User: What is the target, and where does the binder sit?

Expert: It is a bacterial protein containing a ParE-like toxin domain. The binder, a nanobody, sits on a surface of helices, strands and loops. All structures and outcomes here are computed, and none is measured in an experiment.

User: Here are the sequences, each numbered sequentially rather than by an antibody scheme.

Target: MKSETTEKFRLLFAAAPKDCQIRIRGAYRLWKKNPLHPSLRFKKVHPCLPIYSARVDLDWRAVGILEESTLIWFWVGPHQQYEALLKLLLNR

Starting nanobody: QVQLQESGGGSVQPGGSLTLSCAASGYTDGIYVMGWFRQAPGKENEGVAAIIVPVGYTTYADSVKGRFTISRDNAKDTVYLRMNSLKPEDTAIYYCASRVLDPETSEVYIYWGQGTQVTVSS

Computed backbone of the complex, before any changes:
């Protein structure tokens, strides 16, 4: 599966704590090798839209949208904001 | 905090075109959903089109697919709804709306514009 990042994703990455940045890079490398790796919990998280999440660590998540066989990573951040993001993207 | 200002409504004959604009202000950087809803007399409020900012992914109600296009000017915080092949059943008050995540509270808020009338009649 091909992947890209948005400018917003890269800004969120740059604003993350340094230890989180290391773990985000590690999760991305793992995802590229094996997106089905159990520690990633890579899955579709929206019932209608092709939106996927991956686990970065105990708290942090990354979110992407699948367009034409390319996963576009557009968000990364802590779990509370991730849950709010899912509410934002769900219909309502 | 977020303010939405619609413009571009009016009267047009069947088959005509209109473009609505929604200028947004007062928001912070982030991910949000902007879109258009409409309410015709005697009907429930209906979602028309939406765009996920800044990703750019768009969705449409079945009744407008192929006729309406939502777009965003990245240089301005303005969203457009280009409406082609207008029909009398498209007559409604059109509302711009924005669903925004507050980064401090992690709450989702919904902001509405004042509405703009679109009338399609001969």

Every replacement is in the nanobody. What about aspartate 29 to serine with arginine 99 to serine?

Expert: Asp29, in CDR1, grazes target Lys8. Arg99, in CDR3, hydrogen-bonds to target Leu88's backbone and rests against Arg92. The pair is predicted to be strongly damaging, with no reliable pose. Serine is probably too short to make arginine's bond. The starting sequence remains the working design, the one each mutant is built on and compared with.

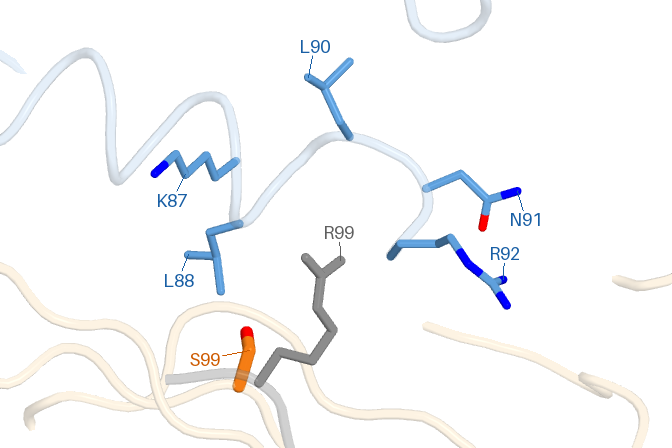
Arginine 99 to serine, overlaid on the earlier pose near target Leu88 and Arg92, with the old side chain gray, the new orange and target residues blue. Each close-up shows one of several predicted models, with close polar atoms joined by dashes; the text goes by what most predictions agree on, which may be fewer bonds.

User: Tyrosine 32 to threonine with arginine 99 to tyrosine?

Expert: Tyr32, in CDR1, only brushes target Leu88, whose backbone Arg99 holds. Predicted affinity is far lower, and the placement is uncertain. A rigid ring may be unable to mimic arginine, though shrinking Tyr32 could also matter.

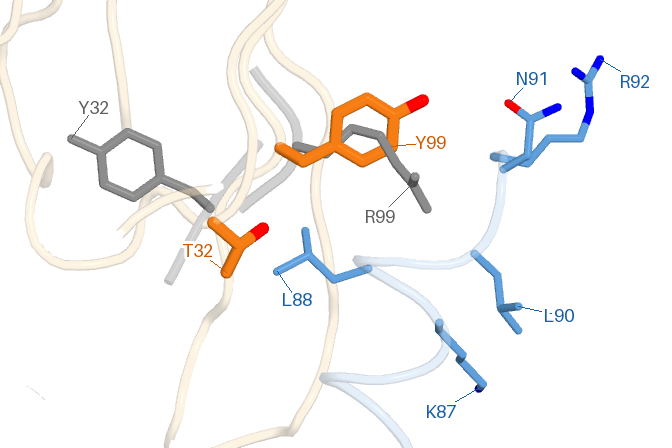
Arginine 99 to tyrosine and tyrosine 32 to threonine, overlaid on the earlier pose near target Leu88 and Arg92.

User: Isoleucine 31 to asparagine with valine 33 to proline?

Expert: In CDR1, Ile31 lies against target Phe74, Trp75, Leu85 and Leu88, while Val33 skims Leu88 and Leu89. This is predicted to be severely damaging, leaving no dependable pose. Asparagine likely suits that greasy patch poorly, and proline may distort the backbone.

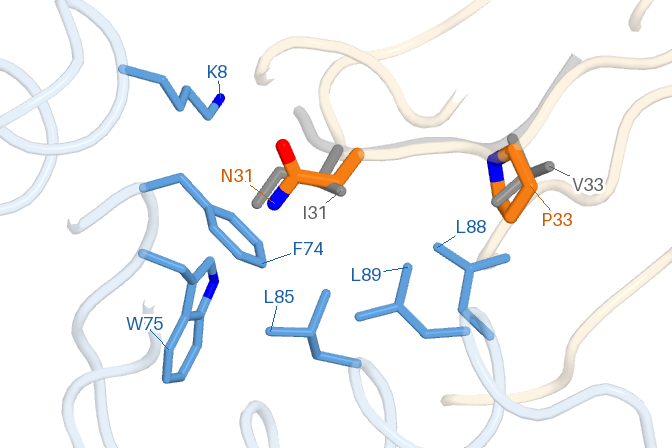
Isoleucine 31 to asparagine and valine 33 to proline, with target Phe74, Trp75, Leu85 and Leu88.

User: Valine 33 to tyrosine with threonine 105 to valine?

Expert: Val33 has only those glancing contacts, and Thr105, in CDR3, has no steady partner. Predicted affinity is much higher, making this the working design. Tyr33 merely grazes target Leu88 and Val105 has no lasting contact, so their own contacts don't explain it. CDR1 seems to resettle: Tyr32 gains target Lys8 and Trp75, Asp29's backbone bonds to Lys8, and Ile31 leaves Trp75 and Leu85.

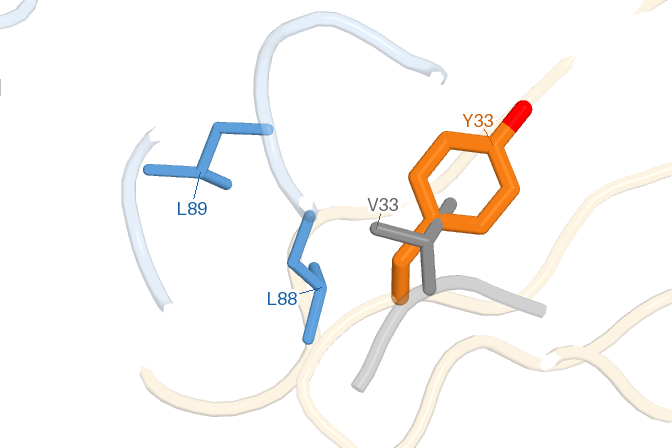
Valine 33 to tyrosine, with target Leu88 and Leu89.

User: Arginine 99 to methionine with valine 108 to alanine?

Expert: Arg99 now lies along target Leu88 and Asn91, keeping its backbone bond. Val108, in CDR3, covers target Ala84 and Leu88. The mutant is predicted to be heavily damaging, with no clear docking, and is dropped. Methionine's side chain cannot donate the bond, and alanine probably covers less of the helix.

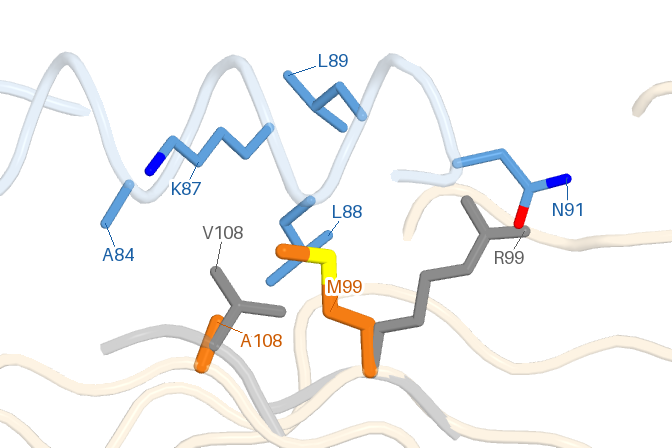
Arginine 99 to methionine and valine 108 to alanine, overlaid on the earlier pose near target Ala84, Leu88 and Asn91.

User: Proline 54 to alanine with serine 106 to aspartate?

Expert: Pro54, in CDR2, touches target Lys8 and Phe74; Ser106, in CDR3, meets target Gln80 and Gln81. Predicted affinity is sharply lower, and the pose is unresolved. Losing proline may loosen CDR2, or aspartate's charge may fit badly against the glutamines.

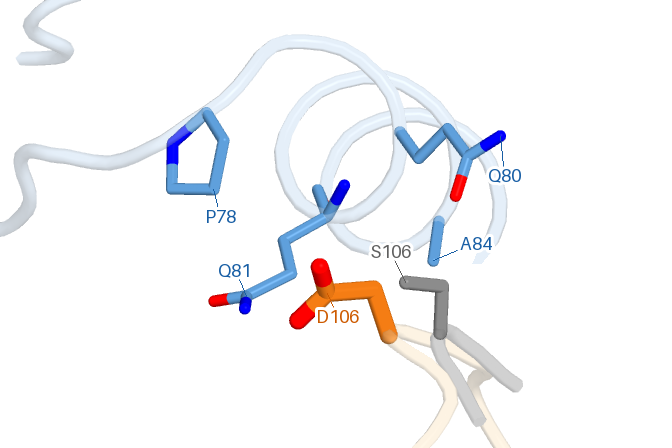
Serine 106 to aspartate, overlaid on the earlier pose near target Gln80 and Gln81.

User: Aspartate 29 to arginine with serine 106 to alanine?

Expert: Asp29's backbone bonds to target Lys8, and Ser106 sits against the same glutamines. Together they are predicted to be very damaging, without a trustworthy pose. Arginine might repel Lys8, but this pair cannot separate the two effects.

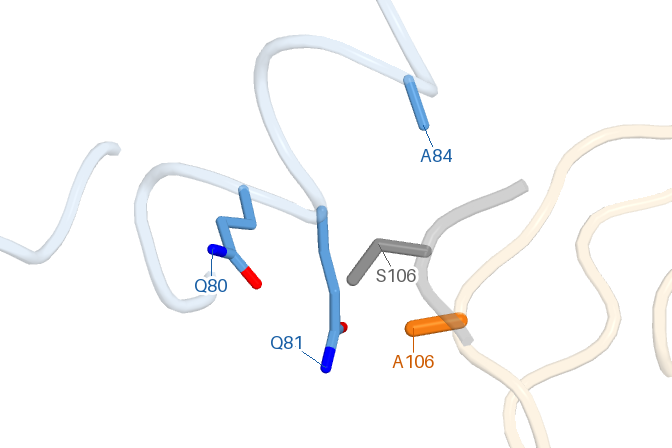
Serine 106 to alanine, overlaid on the earlier pose near target Gln80, Gln81 and Ala84.

User: Tyrosine 57 to leucine with isoleucine 110 to valine?

Expert: Tyr57, in CDR2, spans target Pro50, Ile65 and Glu67, while Ile110, in CDR3, makes no persistent contact. Predicted affinity is much lower, with no settled placement. Losing the broad ring is the likelier cause.

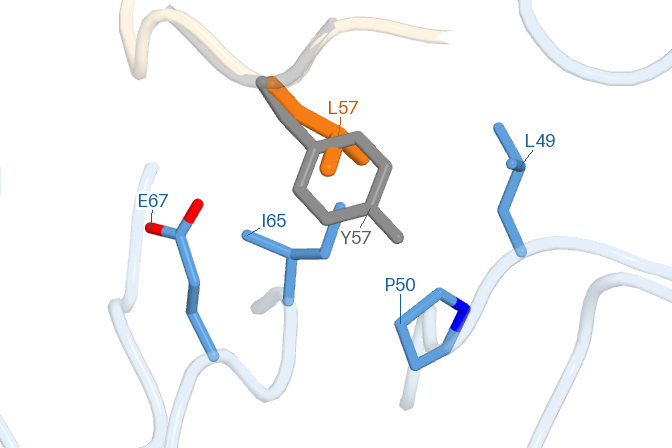
Tyrosine 57 to leucine, overlaid on the earlier pose near target Pro50, Ile65 and Glu67.

User: Tyrosine 57 to serine with proline 103 to phenylalanine?

Expert: Tyr57 covers that same patch, and the backbone of Pro103, in CDR3, bonds to target Gln81. This pairing is predicted to be badly damaging and gives no convincing complex. Serine presumably leaves the patch bare, and phenylalanine may crowd its neighbors.

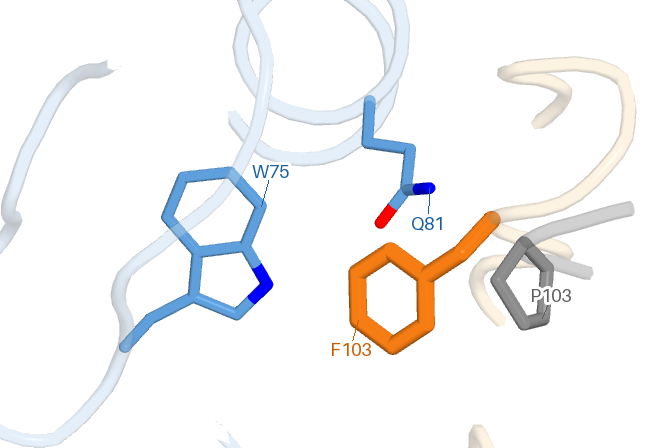
Proline 103 to phenylalanine, overlaid on the earlier pose near target Trp75 and Gln81.

User: Tyrosine 32 to phenylalanine with isoleucine 52 to methionine?

Expert: Tyr32 nestles among target Lys8, Trp75, Leu85 and Leu88; Ile52, in CDR2, contacts target Leu89. Predicted affinity is lower, so the working design stands. Phe32 keeps those partners and adds Phe74, Met52 trades Leu89 for Phe74, and Tyr33 leans on Leu88. Losing the hydroxyl or the Leu89 contact may outweigh these gains.

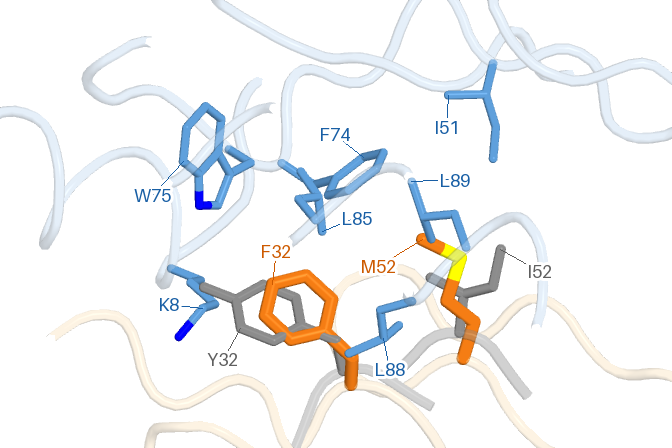
Tyrosine 32 to phenylalanine and isoleucine 52 to methionine, with target Phe74, Trp75, Leu88 and Leu89.

User: Proline 103 to glutamate with serine 106 to alanine?

Expert: Pro103 offers its backbone bond to target Gln81, and Ser106 touches Gln80 and Gln81. The combination is predicted to be advantageous and becomes the working design. Glu103 keeps that bond, reaches target Leu12 and hydrogen-bonds to Trp75. Ala106 retains both glutamines, and nanobody Leu101 gains target Leu85. Glutamate's reach and ability to accept a hydrogen bond plausibly help, though neither replacement is isolated. Ala106's presence here also points to Arg29 as the earlier problem.

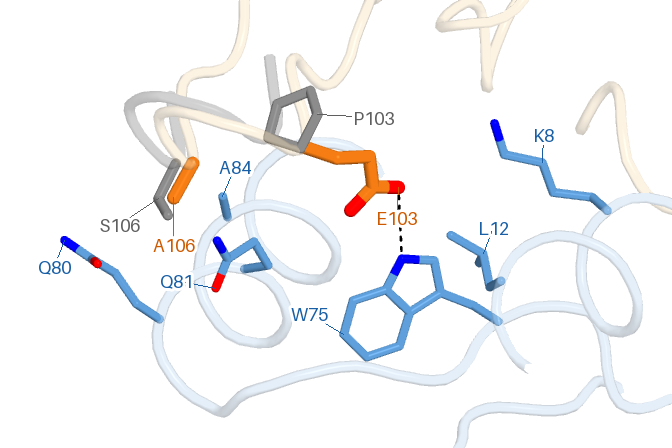
Proline 103 to glutamate and serine 106 to alanine, with target Leu12, Trp75, Gln80 and Gln81.

User: Glycine 30 to asparagine with valine 105 to threonine?

Expert: Neither Gly30, in CDR1, nor Val105 touches the target consistently. Predicted affinity is higher, and both replacements carry forward. Asn30 hydrogen-bonds to target Lys8, a plausible source of the gain, while the restored Thr105 brushes Gln80. The reversal also suggests that Tyr33 mattered more than Val105 earlier.

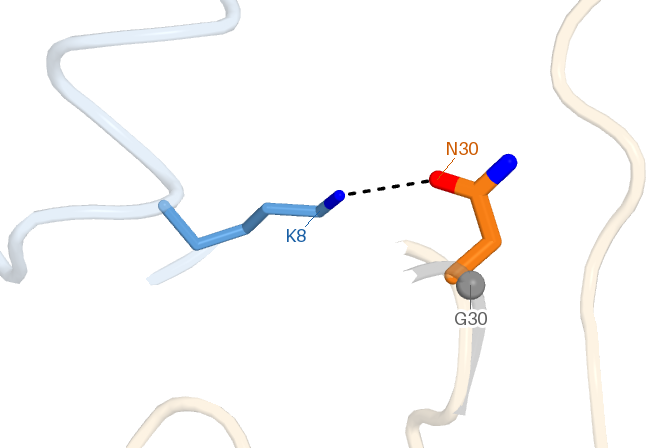
Glycine 30 to asparagine, with target Lys8.

User: Arginine 99 to alanine with valine 108 to isoleucine?

Expert: Arg99 now bonds to the backbones of target Leu88 and Asn91, and Val108 still covers Ala84 and Leu88. The mutant is predicted to be greatly damaging, its position undetermined. Alanine cannot make those bonds, which probably dominates.

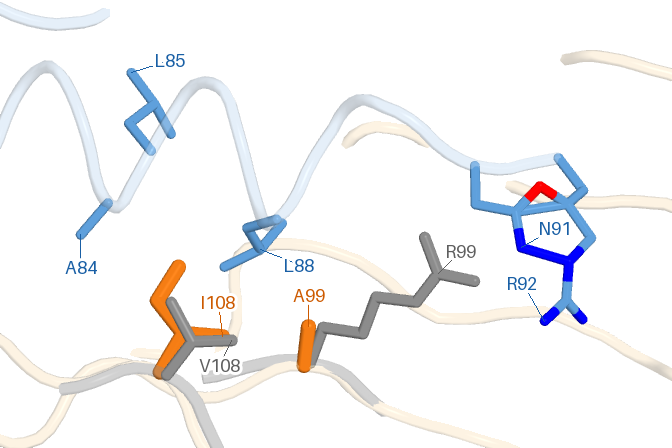
Arginine 99 to alanine and valine 108 to isoleucine, overlaid on the earlier pose near target Ala84, Leu88 and Asn91.

User: Leucine 101 to glutamate with valine 108 to asparagine?

Expert: Leu101, in CDR3, rests on target Ala84 and Leu85, beside Val108 on Ala84 and Leu88. Predicted affinity is far lower, and no credible pose emerges. Burying polar groups against this nonpolar helix face is likely costly.

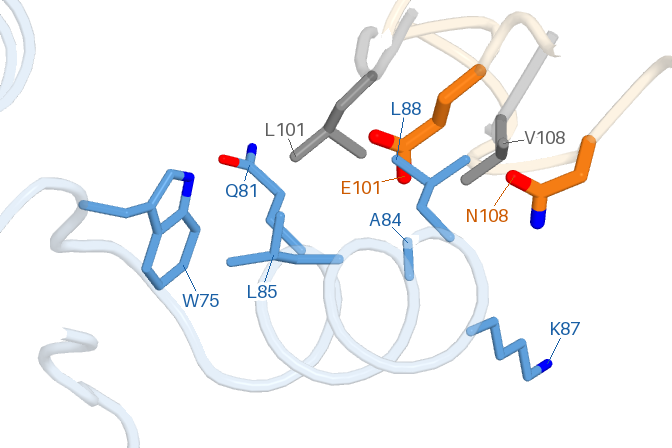
Leucine 101 to glutamate and valine 108 to asparagine, with target Ala84, Leu85 and Leu88.

User: Tyrosine 57 to arginine with valine 108 to isoleucine?

Expert: Tyr57 lies over target Pro50 and Ile65, and Val108 over Ala84 and Leu88. This is predicted to be strongly damaging, with unreliable docking. Arginine may substitute poorly for the ring, though Ile108, present in another losing pair, could share the blame.

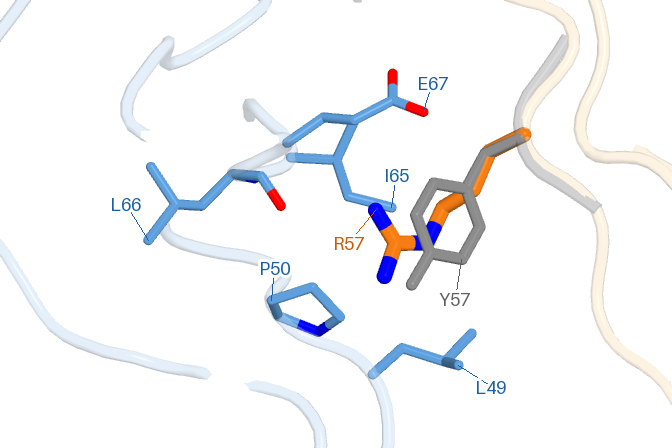
Tyrosine 57 to arginine, overlaid on the earlier pose near target Pro50, Ile65 and Glu67.

User: Asparagine 30 to aspartate with arginine 99 to asparagine?

Expert: Asn30 bonds to target Lys8, and Arg99 to the Leu88 and Asn91 backbones. Predicted affinity is much lower, so neither is kept. Asp30 forms a salt bridge with Lys8, but Asn99 only touches Leu88. The bridge apparently cannot offset the lost backbone bonds.

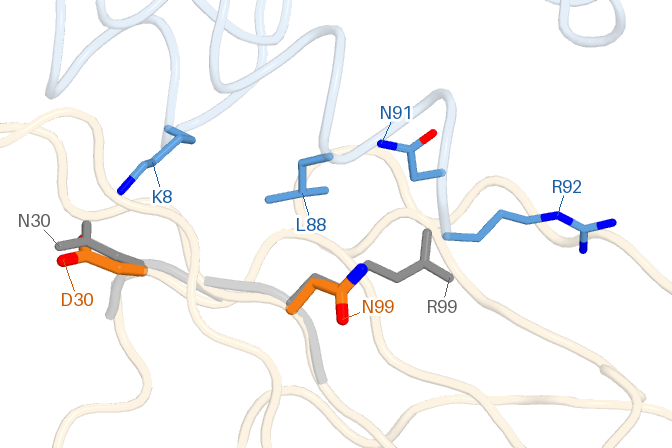
Asparagine 30 to aspartate and arginine 99 to asparagine, with target Lys8, Leu88 and Asn91.

User: Which design is best overall?

Expert: The one carrying glycine 30 to asparagine, valine 33 to tyrosine, proline 103 to glutamate and serine 106 to alanine. Its predicted affinity is far higher than the start's, and its interface is modelled with confidence.

Final nanobody: QVQLQESGGGSVQPGGSLTLSCAASGYTDNIYYMGWFRQAPGKENEGVAAIIVPVGYTTYADSVKGRFTISRDNAKDTVYLRMNSLKPEDTAIYYCASRVLDEETAEVYIYWGQGTQVTVSS

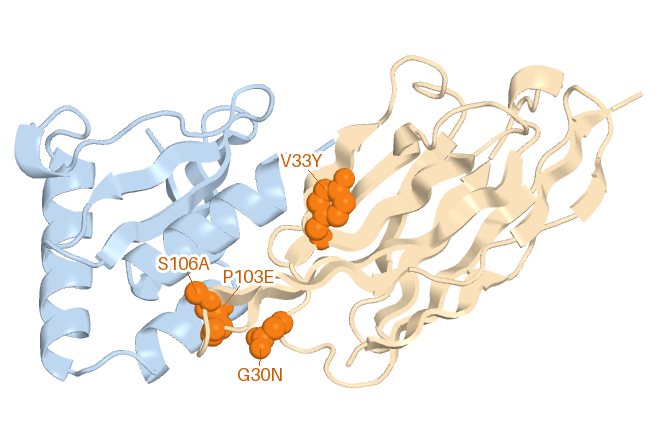
The final complex, with the target pale blue, the nanobody pale orange and side chains differing from the start as orange spheres.

User: So what does this target want?

Expert: The predictions favor nonpolar cover for target Ala84, Leu85, Leu88 and Leu89, from nanobody Tyr32, Ile52, Leu101 and Val108. Across the strands and the adjoining loop, they favor Pro54 and Val55 on target Phe74, and Tyr57's ring on Pro50 and Ile65. Tyr33 seems to help indirectly.

Around that core, they favor hydrogen-bonding partners: nanobody Arg99 for the target's Leu88 and Asn91 backbones, Asn30 for Lys8, and Glu103 for Trp75, with small Ala106 beside Gln80 and Gln81.

They disfavor replacing the nanobody's Arg99 or Tyr57, putting polar side chains on the hydrophobic patch, and probably placing positive charge near target Lys8. Because every replacement comes paired with another, each preference remains an inference.